Substitutions in an antibody against an ABC transporter substrate-binding protein

The target is an ABC transporter substrate-binding protein from Bacillota, and the sequence used here may be a single domain of it: MKVKLQEVLEALDGAGVDMEYYYDTKNEEILMIFDGMVNGETDPELIEDIEEGFIEDYIPLPRQYDMNEYRMMEEFIYDLPAGRAQDALDAAIRGKGAFRRFKDRLYDFDLQEKWYKYRDDCYEQIARDWCERFGIEIEE

The starting antibody, as heavy-chain and light-chain variable domains, each numbered sequentially from its own first residue: VH: QVKLQQSGAEFVKAGASVKLSCKTSGYSYTSLFTHWVKQSPGQGLEWIGEIVKYNRLANYNQKFKGKATLTVDKSSSTAYMHLNSLTSEDSAVYYCTSVGLLYASWGQGTTVTVSS VL: DIELTQSPLSLPVSLGDQASISCTSSQSLVRSVGFTYLHWYLQKPGQSPKLLIYTVKYRDSGVPDRFSGSGSGTDFTLKISRVEAADLGIYFCSQYIKGTLTFGGGTKLEIK

Everything below is computed rather than measured: a model predicts each structure, and a score of the predicted interface, not a laboratory assay, decides how each variant is judged.

The first trial makes two substitutions in the starting antibody, heavy-chain Tyr27 to His and light-chain Tyr37 to Gln. The double variant is predicted to bind more weakly, so the starting antibody remains the parent sequence. Heavy-chain Tyr27, in the first heavy-chain loop, only grazes the target's Tyr65 and Asp66. Light-chain Tyr37, in the first light-chain loop, does more: it hydrogen-bonds to the target's Gln125 and packs against Gln125 and Asp129. The model is not sure where the variant sits, so its new contacts cannot be read. Glutamine is polar but has no aromatic ring, and losing that packing surface may contribute. The trial cannot say which substitution matters more.

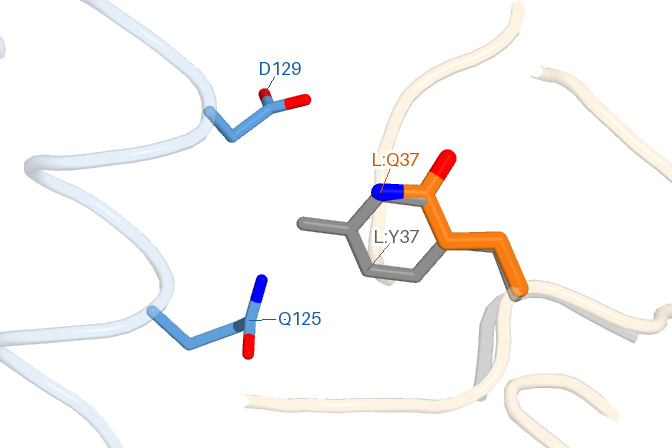
Light-chain Tyr37 to Gln beside the target's Gln125 and Asp129, with the old side chain in gray, the new one in orange and the target's residues in blue. Only one of the repeated predictions is pictured each time, with dashes for its possible hydrogen bonds; the text follows the consensus of the predictions, so the two can differ.

The second trial changes one residue, light-chain Phe35 to Glu. It ranks far lower than the parent sequence, which stays in place. Phe35 also belongs to the first light-chain loop, and its ring packs on the target's Cys122 and Gln125. Glutamate swaps that greasy ring for a negative charge, on a stretch of target that already carries acids such as Asp121 and Glu124. Lost packing and charge repulsion are the likely reasons, though the variant's own pose is too uncertain to show them.

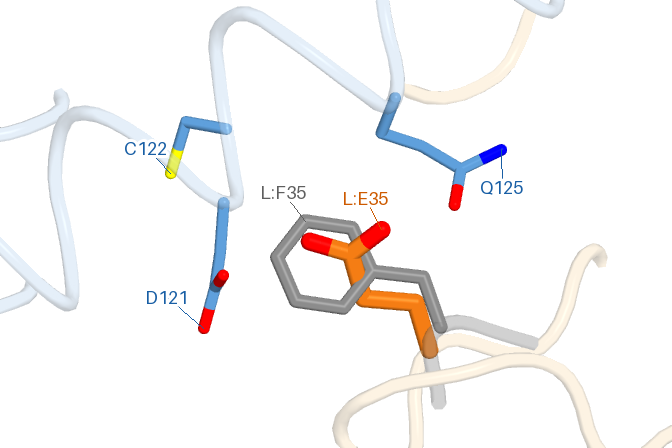
Light-chain Phe35 to Glu, shown with the target's Asp121, Cys122 and Gln125.

Next come heavy-chain Ser28 to His and heavy-chain Leu102 to Thr, made together. By the score the pair is far inferior, and the parent sequence does not change. Ser28, in the first heavy-chain loop, hydrogen-bonds to the target's Asp66. Leu102, in the third, reaches the target's Arg71 through a hydrogen bond from its backbone, which does not depend directly on the side chain. No reliable pose comes back for the variant. Threonine is smaller and more polar than leucine, so it offers less nonpolar surface, but the result may owe as much to His28.

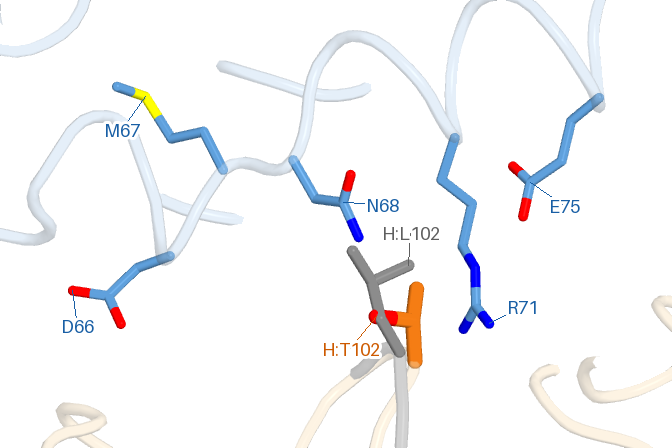
Heavy-chain Leu102 to Thr, with the target's Asp66, Met67, Asn68, Arg71 and Glu75.

The fourth trial pairs heavy-chain Tyr29 to Glu with light-chain Tyr96 to Asp. Binding is predicted to be far weaker, and the parent sequence is kept. Tyr29 is a busy residue of the first heavy-chain loop: it packs on the target's Pro62, Asp66, Trp130 and Phe134 and hydrogen-bonds to Asp129. Light-chain Tyr96, in the third light-chain loop, packs on the target's Arg133. The model cannot settle the variant's pose. A glutamate at position 29 would bring negative charge close to Asp66 and Asp129, which plausibly hurts. Asp96 would at least face a positive residue, but its separate effect is unknown.

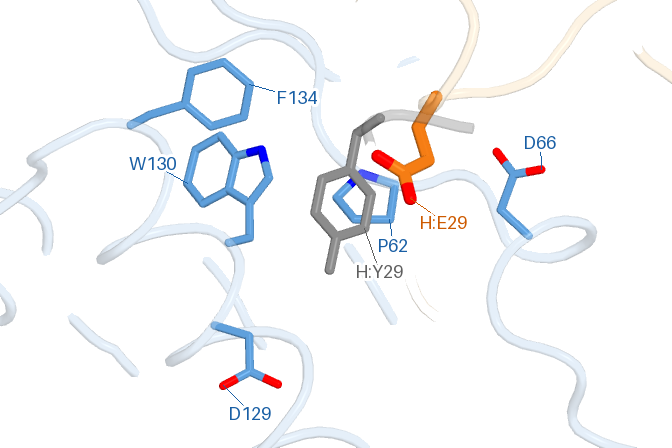
Heavy-chain Tyr29 to Glu near the target's Pro62, Asp66, Asp129, Trp130 and Phe134.

In the fifth trial, heavy-chain Thr30 becomes Ile and heavy-chain Asn55 becomes Ala. This double variant is far superior by the score and becomes the new parent sequence, carrying both substitutions. The contacts do not readily explain why. Thr30 had only a marginal contact with the target's Arg133, and Ile30 has no lasting one; position 55, in the second heavy-chain loop, touches nothing steadily before or after. The changes appear elsewhere. Light-chain Val33 gains a backbone hydrogen bond to the target's Gln125, light-chain Phe35 now packs on Tyr118 and light-chain Lys57 on Tyr78, while heavy-chain Tyr29 loses its hydrogen bond to Asp129. Which of the two substitutions helps remains open.

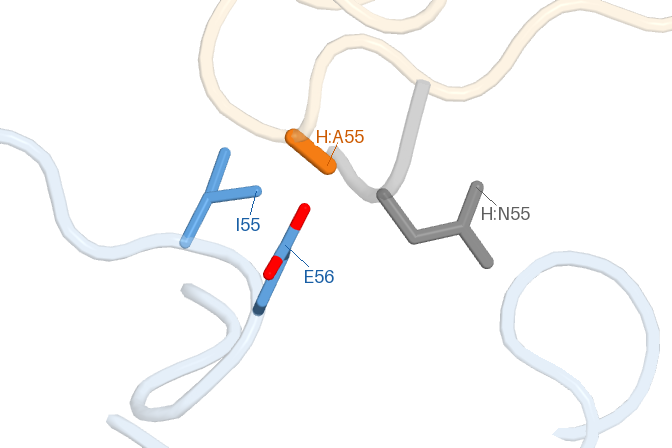
Heavy-chain Asn55 to Ala, with the target's Ile55 and Glu56.

The sixth trial combines heavy-chain Phe33 to Trp with light-chain Gly99 to Ser. The variant ranks far lower, leaving the parent sequence as it was. Phe33 sits in the first heavy-chain loop and packs on the target's Arg133 and Phe134; Gly99, in the third light-chain loop, brushes Arg133. Tryptophan keeps the aromatic character but is bulkier, so a crowded fit is one possible cause. The variant's placement is too uncertain to confirm this, and Ser99 may share the blame.

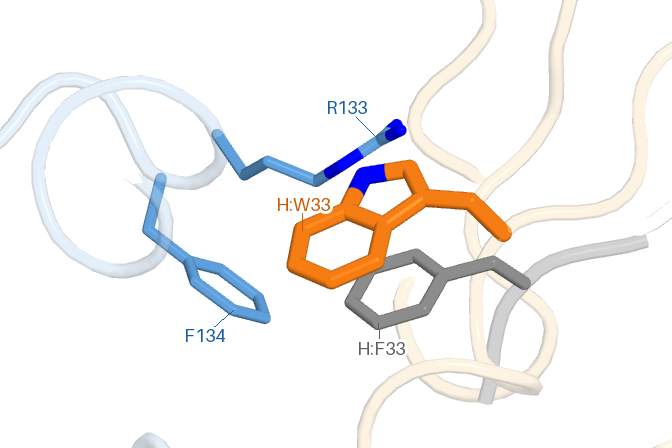
Heavy-chain Phe33 to Trp against the target's Arg133 and Phe134.

Position 33 is changed again in the seventh trial, with heavy-chain Phe33 to Tyr alongside light-chain Lys98 to Arg. The result is predicted to bind more weakly than the parent sequence, which stands, though the drop is smaller than in the previous trial. Here the local contacts look healthy. Tyr33 still packs on the target's Arg133 and Phe134, and Arg98 keeps the packing on Glu132 while adding a salt bridge to it. Two contacts disappear elsewhere: heavy-chain Tyr29 on Trp130 and light-chain Phe35 on Tyr118. Those losses may outweigh the new salt bridge, but neither substitution can be singled out.

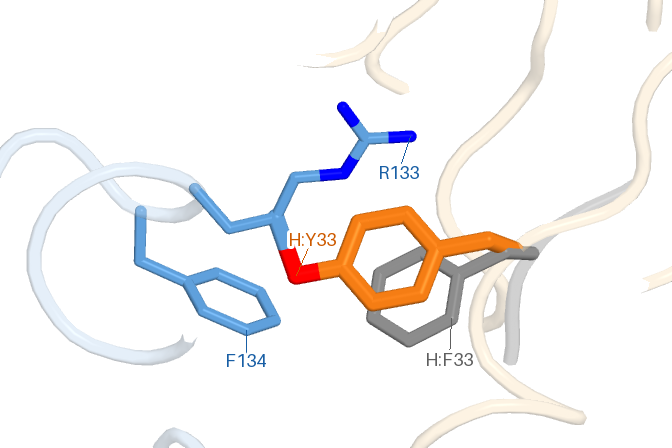
Heavy-chain Phe33 to Tyr, with the target's Arg133 and Phe134.

The eighth trial makes heavy-chain Leu101 to Asp and light-chain Gly99 to Gln. It is far inferior by the score, and the parent sequence is unchanged. Leu101, in the third heavy-chain loop, packs on the target's Ile126, a match of two nonpolar side chains. Aspartate cannot replace that contact well, and it adds negative charge in a neighborhood that includes the target's Asp66 and Asp129. That is a reasonable inference, not something visible in the variant, whose pose is unreliable. Gln99 replaces a glycine that barely met Arg133, and its share is unknown.

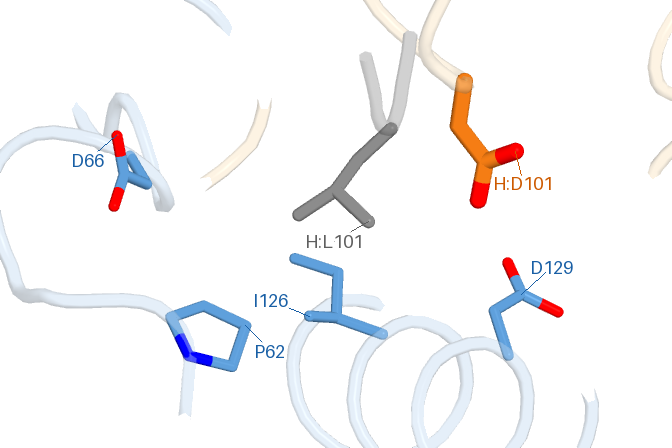
Heavy-chain Leu101 to Asp, with the target's Pro62, Asp66, Ile126 and Asp129.

For the ninth trial, heavy-chain Tyr103 changes to Asn and light-chain Tyr58 to Leu. Predicted binding is far weaker, so the parent sequence holds. Tyr103, in the third heavy-chain loop, packs on the target's Arg71; Asn103 merely skims Tyr65 and Asp66. Light-chain Tyr58, in the second light-chain loop, packs on the target's Glu75, Tyr78 and Asp79 and hydrogen-bonds to Asp79. Leu58 packs on Glu74 and Glu75 instead, with no hydrogen bond. Leucine has neither the ring nor the hydroxyl of tyrosine, which may matter on this polar surface, but two tyrosines are lost at once.

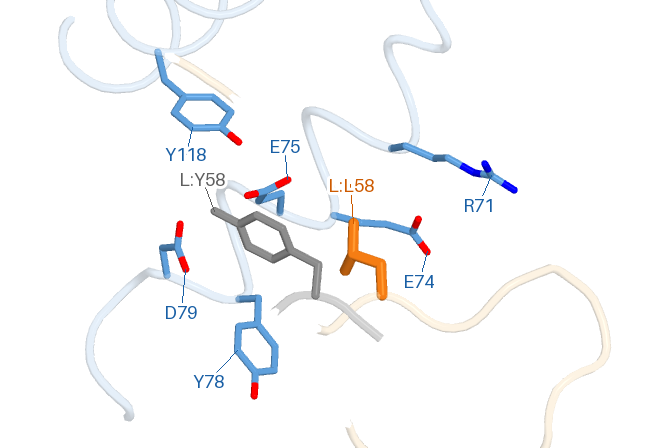
Light-chain Tyr58 to Leu among the target's Arg71, Glu74, Glu75, Tyr78, Asp79 and Tyr118.

The tenth trial returns to heavy-chain position 102, this time with Leu102 to Phe alone. The variant ranks higher than the parent sequence and replaces it, adding Phe102 to Ile30 and Ala55. In the parent, Leu102 made only slight contact with the target's Arg71 and Glu75; Phe102 packs on Arg71 and Ile126. A larger aromatic side chain probably covers more of this patch. Heavy-chain Tyr29 also regains its hydrogen bond to Asp129, and Leu101 packs on Gln125 again. There is a price, since light-chain Arg31 loses a salt bridge with Asp129 and Val33 its backbone hydrogen bond to Gln125.

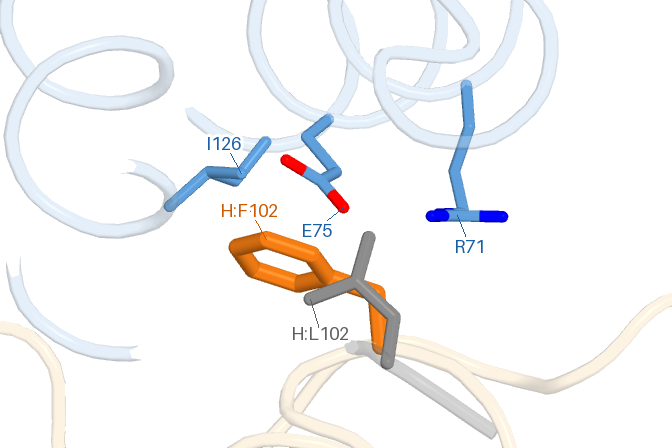
Heavy-chain Leu102 to Phe, with the target's Arg71, Glu75 and Ile126.

In the eleventh trial, heavy-chain Tyr29 to Phe is joined by light-chain Tyr58 to Ala. The pair ranks far lower, and the parent sequence remains. Phe29 keeps the packing on the target's Pro62, Asp66 and Trp130, adds Phe134 and retains the backbone hydrogen bond to Asp66. What it lacks is the hydroxyl, and the hydrogen bond to Asp129 goes with it. Ala58 loses more: of Tyr58's packing on Glu75, Tyr78 and Asp79 and its hydrogen bonds to Asp79 and Tyr118, only contact with Tyr78 survives. The small side chain at 58 looks the more damaging, yet this trial alone cannot prove it.

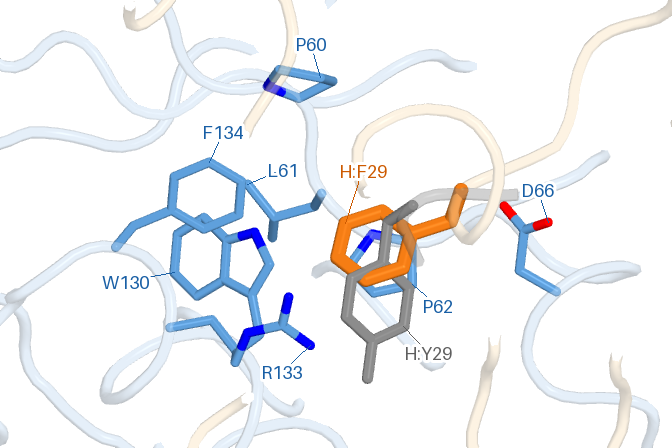
Heavy-chain Tyr29 to Phe, with the target's Pro60, Leu61, Pro62, Asp66, Trp130, Arg133 and Phe134.

The twelfth trial is a single substitution, light-chain Tyr54 to Val. By the score it is far inferior to the parent sequence, which is retained. Tyr54 lies in the light-chain framework, outside the binding loops, yet it packs on the target's Arg71 and Glu75 and hydrogen-bonds to Glu75. Val54 scarcely reaches Arg71, and the whole predicted pose shifts. Valine is small and cannot hydrogen-bond through its side chain, which likely accounts for much of the loss.

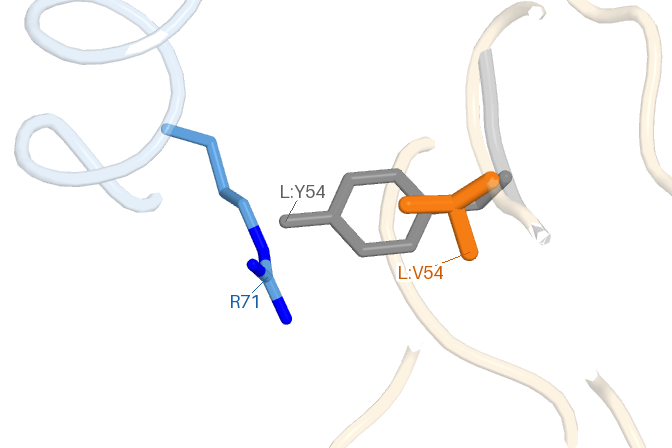
Light-chain Tyr54 to Val beside the target's Arg71.

Light-chain Tyr58 to Arg is the only substitution in the thirteenth trial. It is predicted to bind far more weakly, and the parent sequence stays. Arg58 packs on the target's Glu75 and Tyr78 and forms a salt bridge with Glu75, a sensible pairing of opposite charges. Even so, the tyrosine's hydrogen bonds to Asp79 and Tyr118 are gone, as is its packing on Asp79. The new charge pair apparently does not make up for what the tyrosine supplied.

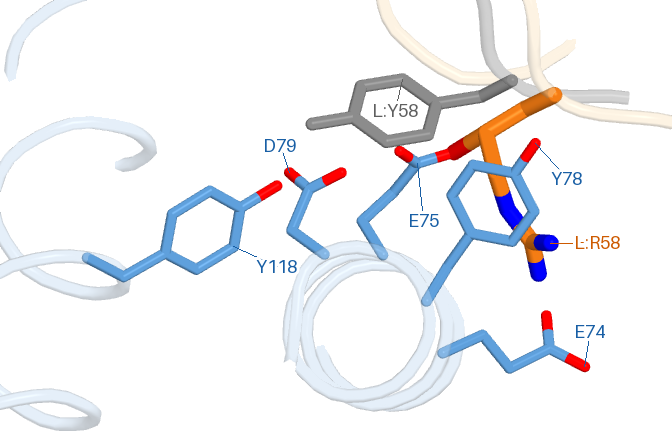
Light-chain Tyr58 to Arg, with the target's Glu74, Glu75, Tyr78, Asp79 and Tyr118.

The fourteenth trial tests heavy-chain Leu101 to Tyr by itself. The variant ranks far lower and does not displace the parent sequence. Leu101 packs on the target's Gln125, Ile126 and Asp129. Tyr101 packs on Asp129 and hydrogen-bonds to it, but contact with Gln125 and Ile126 is lost and the pose shifts. A bulkier, more polar side chain seems a poor replacement for leucine here.

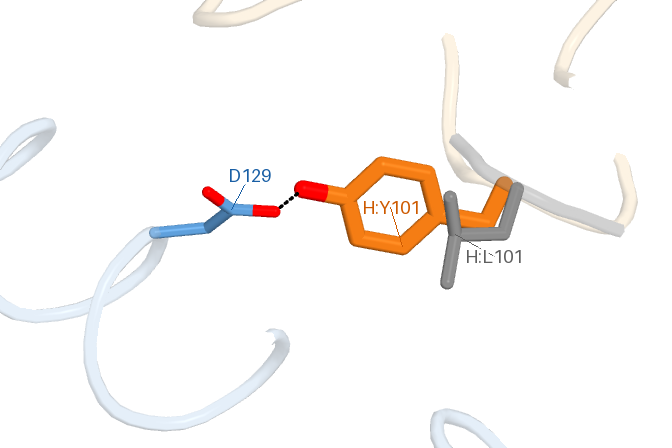
Heavy-chain Leu101 to Tyr beside the target's Asp129.

The best design overall is therefore the one from the tenth trial, with heavy-chain Ile30, Ala55 and Phe102. It is predicted to bind far more tightly than the starting antibody: VH: QVKLQQSGAEFVKAGASVKLSCKTSGYSYISLFTHWVKQSPGQGLEWIGEIVKYARLANYNQKFKGKATLTVDKSSSTAYMHLNSLTSEDSAVYYCTSVGLFYASWGQGTTVTVSS VL: DIELTQSPLSLPVSLGDQASISCTSSQSLVRSVGFTYLHWYLQKPGQSPKLLIYTVKYRDSGVPDRFSGSGSGTDFTLKISRVEAADLGIYFCSQYIKGTLTFGGGTKLEIK

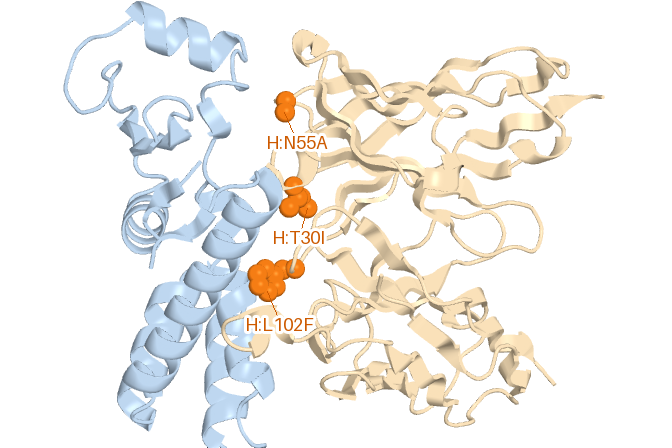
The whole final complex, with the target in pale blue, the binder in pale orange and the side chains that differ from the start as orange spheres.

The predictions favor a binder that meets this target with well-placed aromatic and nonpolar side chains. The clearest evidence comes from single substitutions. Light-chain positions 54 and 58 favor tyrosine, which both packs and hydrogen-bonds around the target's Arg71, Glu75, Tyr78 and Asp79; at 58, even an arginine that pairs with Glu75 falls far short. Light-chain position 35 favors phenylalanine over glutamate. Heavy-chain position 101 favors leucine, against Ile126, and position 102 favors phenylalanine over leucine. Support is weaker where substitutions came in pairs: heavy-chain Tyr29 and Phe33 look worth keeping, as do heavy-chain Tyr103 and light-chain Tyr37 and Tyr96. Ile30 and Ala55 help as a pair, for reasons the contacts leave unclear. The main thing to avoid is adding acidic side chains to a surface already rich in aspartate and glutamate. A new salt bridge or hydrogen bond is also no guarantee of improvement if it costs established packing.